Student: The target is a nuclear transport factor 2 family protein from Lentzea, or possibly one domain of it: MSDIEAIRALTHRYALLLDTATSDGIEQVFSSDAVFDASAIDLPVLTGREAIRGFWHAVFDLTTHTAHTATNHIIDTEAGTGTHYLRAEMLYKDGSTTLITVLNTDTYQCTDDGWRITHRLVKPLLPLVRG

The starting design is an 82-residue minibinder: MEKFEGFSEEEVKLIKMYVYYAIKIARFAIGKERAEKFLNVEAATAVVSDILQKYEGFPEDEALKEALREAVKSAKEEYKKQ

Structure prediction before any mutation:
Amino acid sequence: MSDIEAIRALTHRYALLLDTATSDGIEQVFSSDAVFDASAIDLPVLTGREAIRGFWHAVFDLTTHTAHTATNHIIDTEAGTGTHYLRAEMLYKDGSTTLITVLNTDTYQCTDDGWRITHRLVKPLLPLVRG
Amino acid sequence: MEKFEGFSEEEVKLIKMYVYYAIKIARFAIGKERAEKFLNVEAATAVVSDILQKYEGFPEDEALKEALREAVKSAKEEYKKQ
């Protein structure tokens, strides 16, 4: 598997874990000290993989269905950076919905056990849509 | 704050962080104005208690429920400052 294919797979595995409501395998996606910065969409800055896992579990407990779609990847394997679009559709237990379309700006690191996300910055591309 | 005496300092941090995440997600989902109208300490405590049962190391007892009530109050006060 090429480095570009491996990095793209990280972004797809992120979405699959969330959409199947499990953090089993999060160690294959994020480095232990990874930072997830969603402050631009009024969500927390999560420092460390365990903070990310905790936030994921709060999402799992408040939603019934989610779908995250990652597209439009641009990856620079030498710099260990990339961008992609993420569309996230969420159905919450109270019946409300959100739709976001964001640009993720990622930093990646290659370890002996494969590539990991070390930093993700989330910026909105479209205003948040609520239902 | 003696209401947290049954819990380690780390357990208290986890409870407060989880409540904070839940409030931020709710605000994201239904908007700031609607979230302020629907924040209810007792209801939020019940939801957060159910969530925290999934984390090993959080005993199910009255001390946990009281700690959660205080964490929700603290989070709600912090939310109102924004």

What is the site like?

Tutor: The target offers a helical face bearing Phe55, His57, Ala58, Val59, Asp61 and Leu62, a loop from Ile41 to Pro44, and strands carrying Tyr92, Thr98, Ile100 and Arg130. The binder meets it mainly through its first helix. Every structure and binding change here is a computational prediction, not an experimental observation.

Student: Taking the starting design as the parent sequence, what does Phe28Leu do?

Tutor: It is predicted to weaken binding. The binder's Phe28, in the first helix, nestles among target Ile41, Leu43, Thr98, Ile100 and Leu128, with a backbone hydrogen bond to Arg130. With leucine, the binder cannot be placed reliably. A smaller side chain probably leaves this hydrophobic patch underfilled.

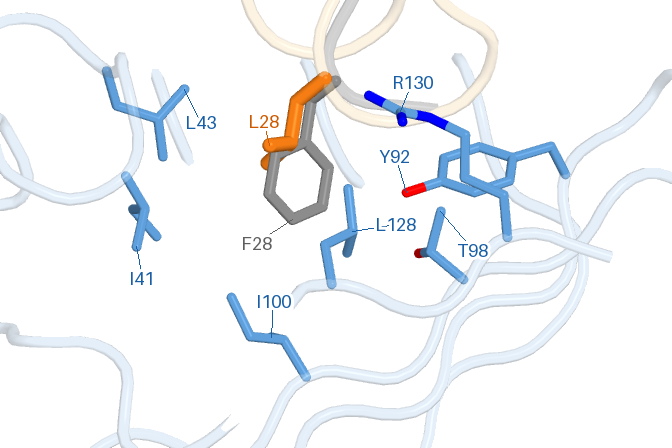
Phe28Leu near target Ile41, Leu43 and Ile100, with the old side chain gray, the new one orange and target residues blue. Throughout, dashed lines are the polar contacts of just the one model drawn; only those that persist from model to model count as bonds in the text.

Student: And Phe28Ile?

Tutor: That too is predicted to weaken binding, and the binder's position is again uncertain. Isoleucine is hydrophobic but lacks a broad, flat ring, which suggests that size and shape matter here. Phe28 stays.

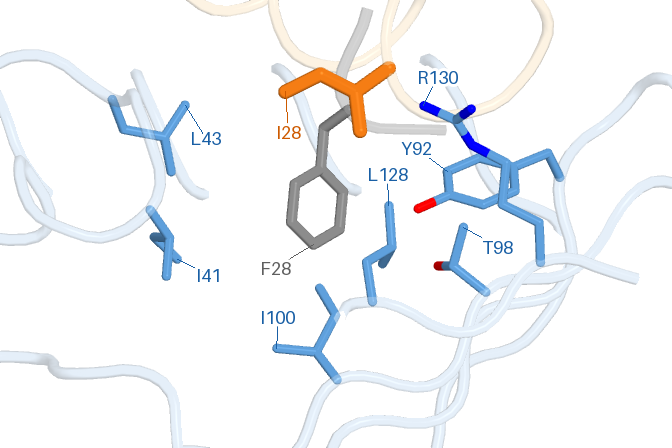
Phe28Ile near target Leu43, Thr98 and Leu128.

Student: What about Ile25Asn, a turn earlier?

Tutor: Weaker binding is predicted, so the parent sequence stands. The binder's Ile25 rests against target Phe55, Ala58, Val59 and Leu62, whereas the asparagine candidate has no dependable placement. Those nonpolar side chains offer an amide no hydrogen-bonding partners, so burying it is likely costly.

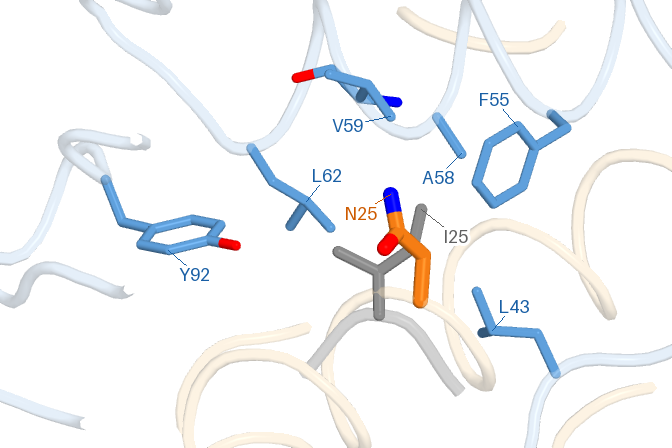
Ile25Asn beside target Phe55, Ala58, Val59 and Leu62.

Student: How does Ala29Ile fare?

Tutor: It is predicted to weaken binding and is set aside. The binder's Ala29, also in the first helix, lies against target Tyr92. Isoleucine leaves the arrangement of the complex in doubt, perhaps because there is little room beyond a methyl group.

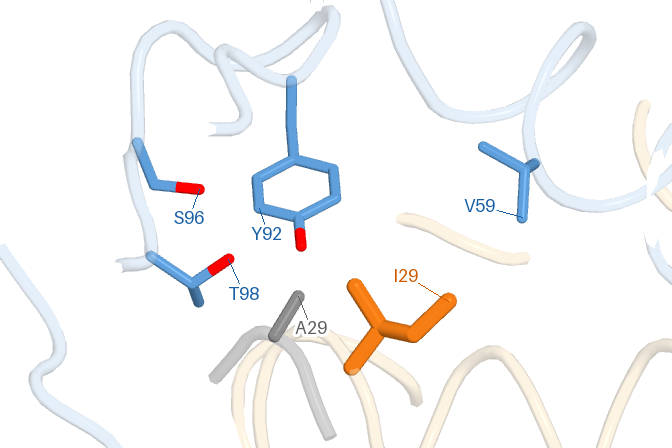
Ala29Ile near target Val59 and Tyr92.

Student: What happens with Asp61Glu in the binder?

Tutor: This change is predicted to strengthen binding, and the candidate becomes the parent sequence. The position is in a loop, where neither acid consistently touches the target. Elsewhere, binder Lys24 gains contact with target Leu43, but how the longer side chain would bring that about is unclear.

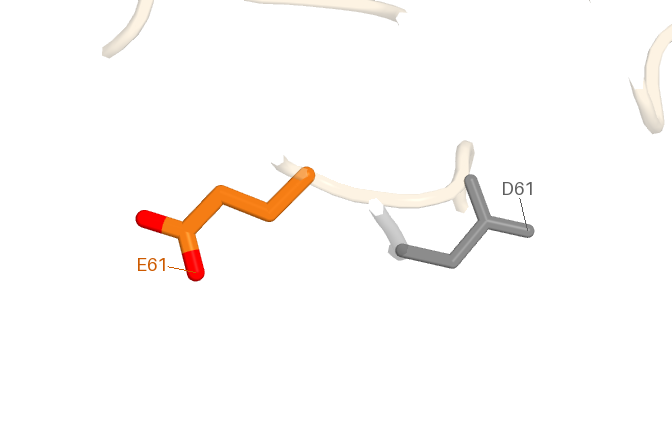
Asp61Glu, with the old binder laid onto the new pose and no target residue close enough to draw.

Student: And Ala44Leu, in the third helix?

Tutor: Predicted binding is about the same, so it is not kept. Neither side chain has a lasting contact with the target. Binder Arg27 gains a backbone hydrogen bond to target Arg130, while Lys24 loses its contact with target Leu43.

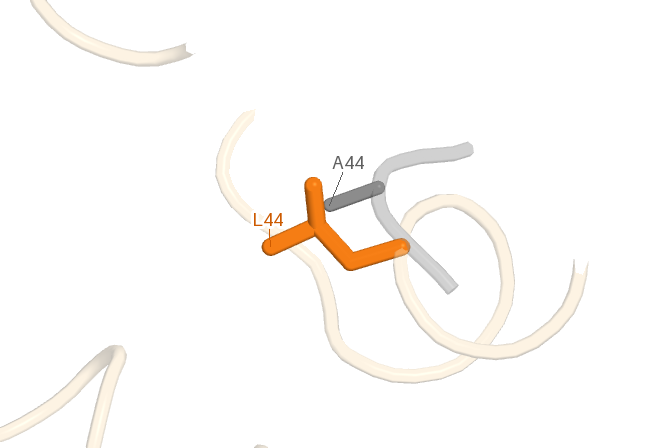
Ala44Leu, with no target residue close enough to draw.

Student: What does Ala29Leu do?

Tutor: It is predicted to weaken binding greatly, and Ala29 remains. Where alanine sits against target Tyr92, leucine yields no trustworthy model of the complex. It branches farther from the backbone than isoleucine, so bulk seems the shared problem.

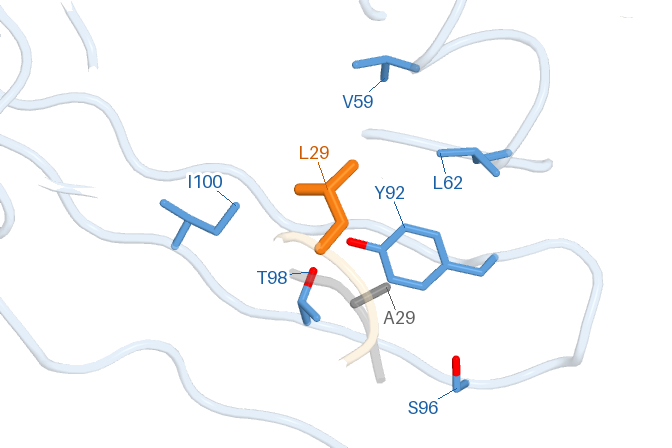
Ala29Leu near target Val59, Leu62 and Tyr92.

Student: What about the neighboring change, Ile30Val?

Tutor: Stronger binding is predicted, making this the new parent sequence. At this first-helix position, both side chains only graze target Asp94, Ser96 and Arg130. Binder Arg27 gains the backbone hydrogen bond to Arg130, and Lys24 loses its salt bridge to target Asp42. That hydrogen bond also appears with Ala44Leu without a net benefit, so it is a doubtful explanation.

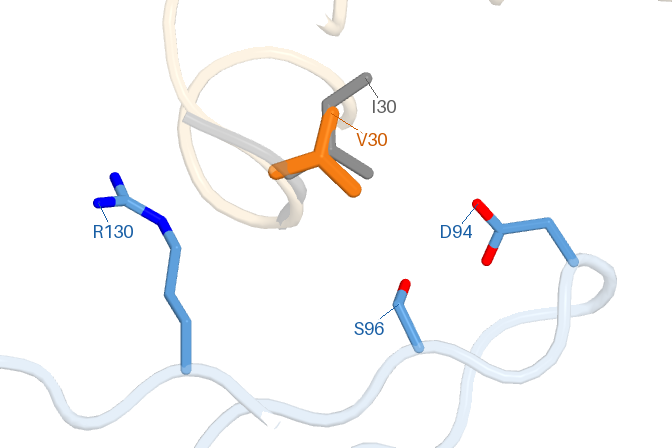
Ile30Val beside target Asp94, Ser96 and Arg130.

Student: How about Lys32Pro?

Tutor: It leaves predicted binding essentially unchanged and is not adopted. Neither residue engages the target. Proline often disrupts helices, but this position is at the start of the binder's second helix, where its ring is usually easier to accommodate.

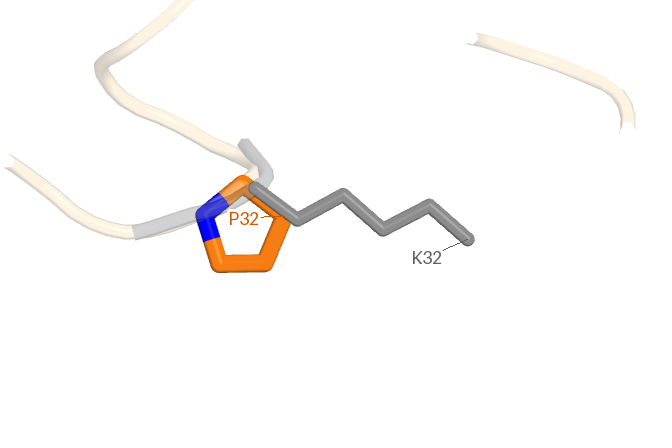
Lys32Pro, with no target residue near enough to show.

Student: And Lys76Tyr, in the fourth helix?

Tutor: This is predicted to strengthen binding greatly, and it joins the parent sequence. Neither residue makes steady contact with the target. Elsewhere, binder Ile51 gains contacts with target Ala58 and Asp61. Binder Tyr18 trades its contact with target Ala58 for one with Gly54 and loses its hydrogen bond to target Asp61. The new tyrosine might alter how the binder's helices sit together, but the contacts do not establish a cause.

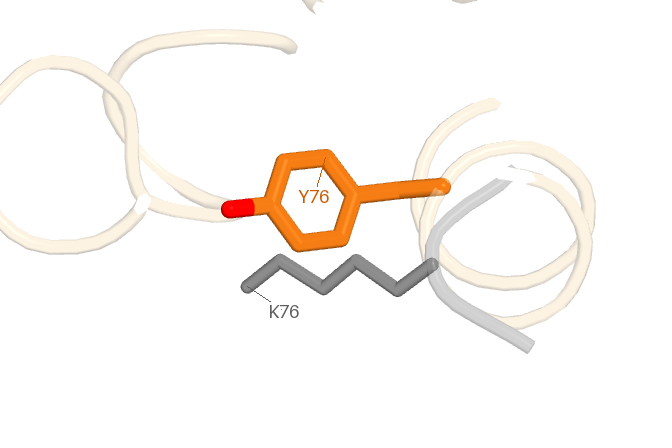
Lys76Tyr, with the old binder laid onto the new pose and no target residue close enough to draw.

Student: What does Asp50Lys do?

Tutor: Binding is predicted to stay about level, so Asp50 is retained. This third-helix residue touches target Asp61, bringing negative charges together. Lysine forms a salt bridge with that aspartate but also approaches the positive target Lys93. The new repulsion may offset the attraction.

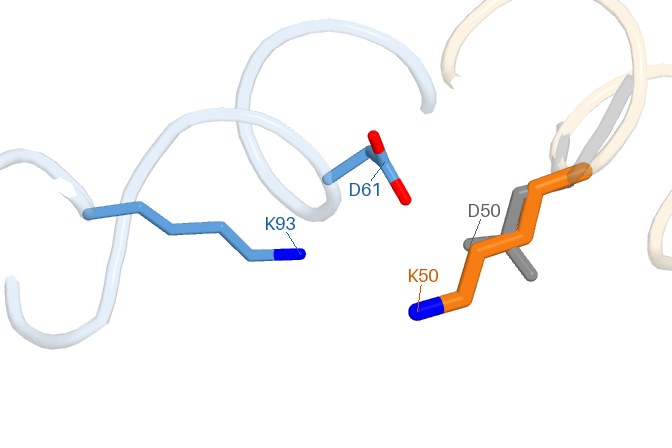
Asp50Lys near target Asp61 and Lys93.

Student: What about Phe28Pro?

Tutor: It is predicted to weaken binding sharply and is discarded. Phenylalanine's contacts around target Leu43 and Ile100 give way to a complex too uncertain to interpret. Like leucine and isoleucine, proline removes the aromatic ring. It also lacks the backbone amide hydrogen and may distort the helix.

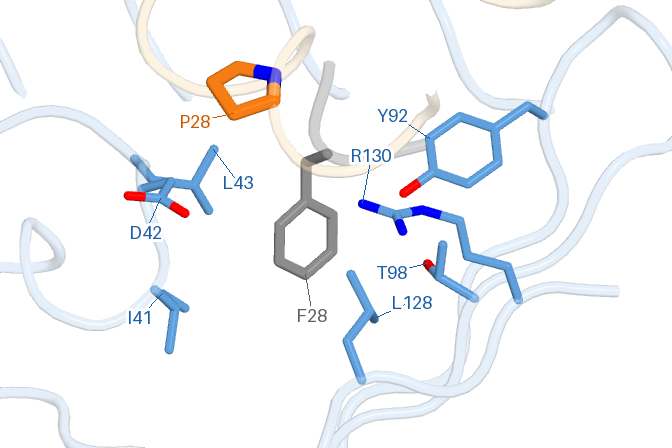
Phe28Pro laid onto the earlier design's pose, near target Ile41, Leu43 and Leu128.

Student: How does Ala29Leu behave in the current parent sequence?

Tutor: Much weaker binding is predicted here too, so alanine stays. This time Leu29 is modelled against target Tyr92, with a backbone hydrogen bond to Arg130, but the binder shifts. Its Ala26 and Val30 gain contacts with target Leu62 and Tyr92, respectively. Its Tyr21 now touches target Ala51, but loses the hydrogen bond to that residue's backbone and its contacts with Gly54 and Phe55. Making room for leucine apparently unseats another part of the helix.

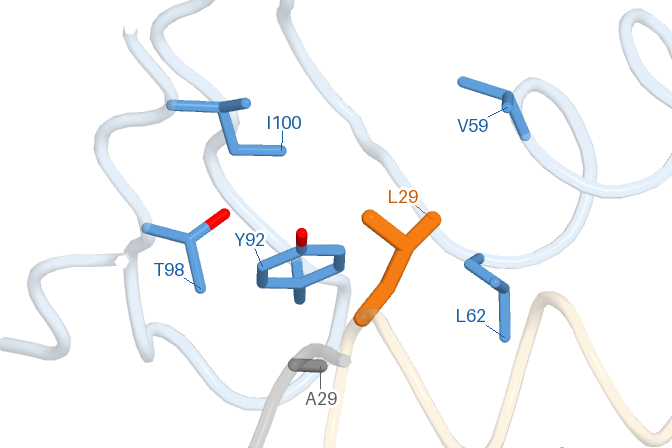
Ala29Leu beside target Leu62, Tyr92 and Thr98.

Student: And Lys24Met?

Tutor: The prediction shows no real difference in binding, and the parent sequence is unchanged. Both side chains reach from the first helix to target Leu43 and Pro44, while binder Tyr18 gains contact with target His57. With the Asp42 salt bridge already gone, lysine probably contributes through its hydrocarbon stretch, which methionine can mimic.

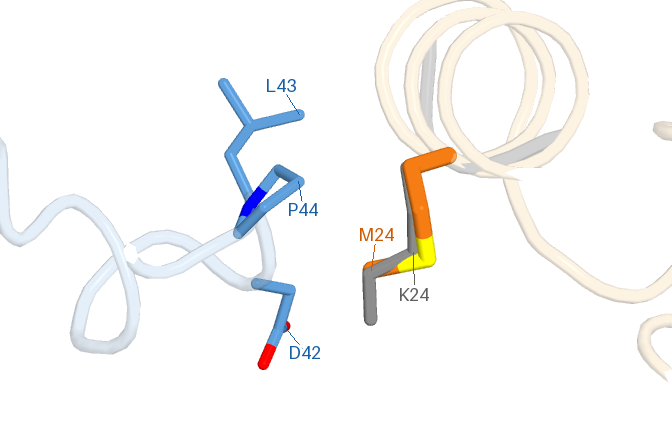
Lys24Met near target Asp42, Leu43 and Pro44.

Student: What happens on reversing an earlier change, with Val30Ile?

Tutor: Predicted binding hardly moves, so valine remains. Either residue just brushes target Asp94, Ser96 and Arg130. Binder Tyr18 and Tyr21 gain contacts with target His57 and Ala58, and binder Lys54 nears the like-charged target Lys93. Binder Phe38 and Ile51 lose touch with target Tyr92 and His57. Valine's earlier advantage may depend on the surrounding sequence, or may not be robust.

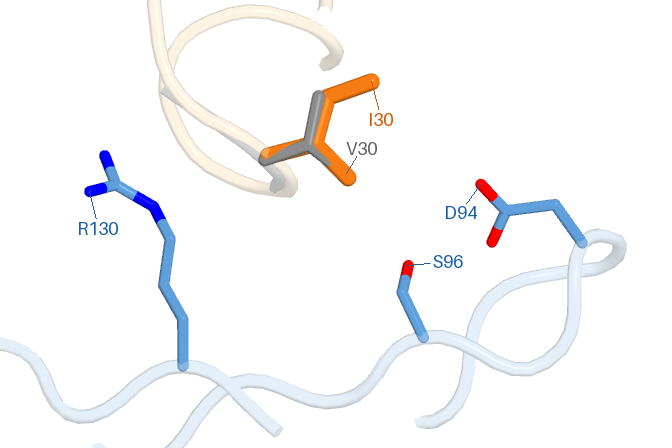
Val30Ile near target Asp94, Ser96 and Arg130.

Student: What about Ala43Lys?

Tutor: It is predicted to be roughly neutral for binding and is not carried forward. This third-helix position has no persistent target contact before or after, so the added charge presumably finds nothing there to pair with.

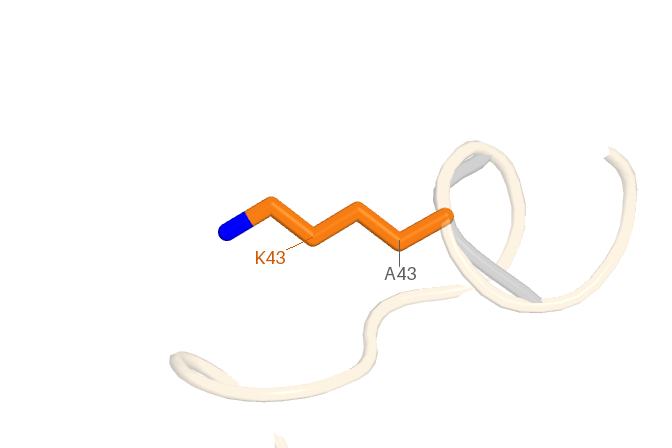
Ala43Lys, with no target residue within drawing distance.

Student: How does Ala22Leu fare?

Tutor: It is predicted to weaken binding substantially, so Ala22 stays. In the first helix, alanine only skims target Leu62, while leucine presses against both Ala58 and Leu62. Binder Tyr18 moves from target Gly54 to His57 and Ala58, hydrogen bonding to the His57 backbone, and binder Asp50 is no longer close to target Asp61. Tyr21, however, loses its hydrogen bond to the target's Ala51 backbone. Despite its added contacts, leucine may wedge the helices out of their preferred fit.

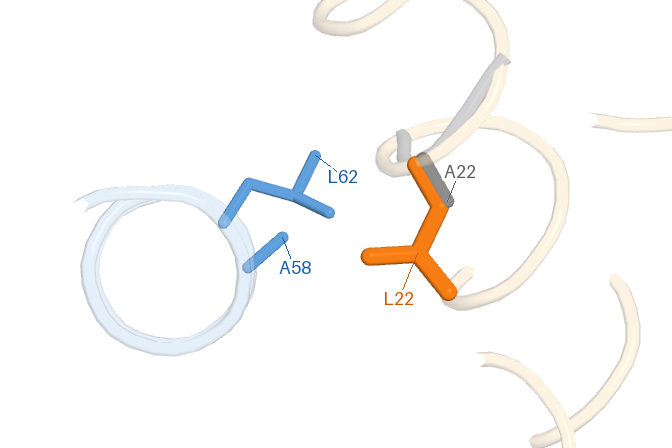
Ala22Leu against target Ala58 and Leu62.

Student: And Phe38Val?

Tutor: Little change in binding is predicted, and the parent sequence keeps Phe38. This second-helix ring lies against target Tyr92 and Asp94, whereas valine only grazes Asp94. Binder Tyr55 gains contact with target Phe60, Ile51 loses target His57, and Lys54 approaches target Lys93. This ring seems far more dispensable than Phe28.

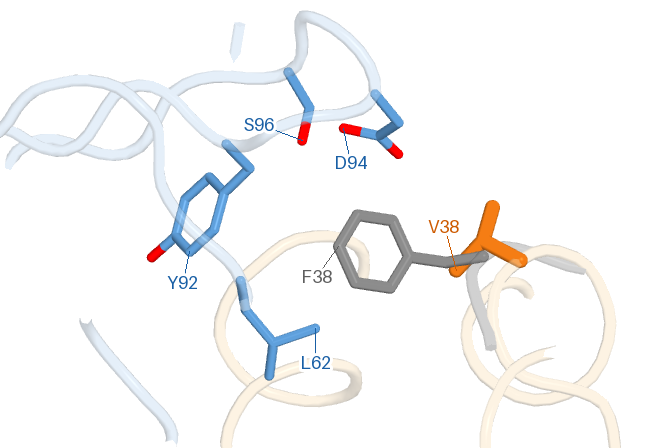
Phe38Val near target Tyr92 and Asp94.

Student: Which design comes out best overall?

Tutor: The one carrying Asp61Glu, Ile30Val and Lys76Tyr, which is predicted to bind far more strongly than the start, with a confidently modelled interface. Its sequence is: MEKFEGFSEEEVKLIKMYVYYAIKIARFAVGKERAEKFLNVEAATAVVSDILQKYEGFPEEEALKEALREAVKSAYEEYKKQ

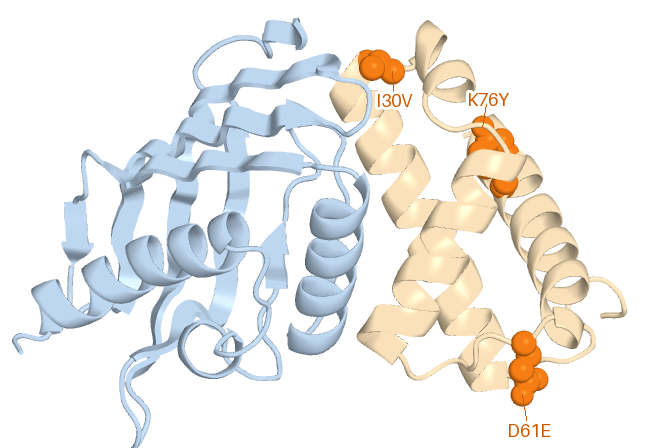
The whole final complex, with the target pale blue, the binder pale orange and side chains that differ from the start as orange spheres.

Student: So what does this target want from a binder?

Tutor: The predictions favor a first helix that fits closely. They favor phenylalanine at binder position 28, against target Ile41, Leu43, Thr98, Ile100 and Leu128, and a hydrophobic residue such as Ile25 against target Phe55, Ala58, Val59 and Leu62. Small alanines suit binder positions 22 and 29. Binder Tyr21, though never changed itself, appears worth preserving along with its hydrogen bond to the target's Ala51 backbone. From the third helix, Val47, Ile51 and Tyr55 add contacts along the target's helical face.

Binder positions 24, 30, 32, 38, 43, 44 and 50 tolerate the alternatives tried. Glu61 and especially Tyr76 are favored despite having no steady target contact. The predictions argue against giving up the ring at 28, putting a polar residue at 25, or adding bulk at 22 or 29, even when that bulk creates new contacts.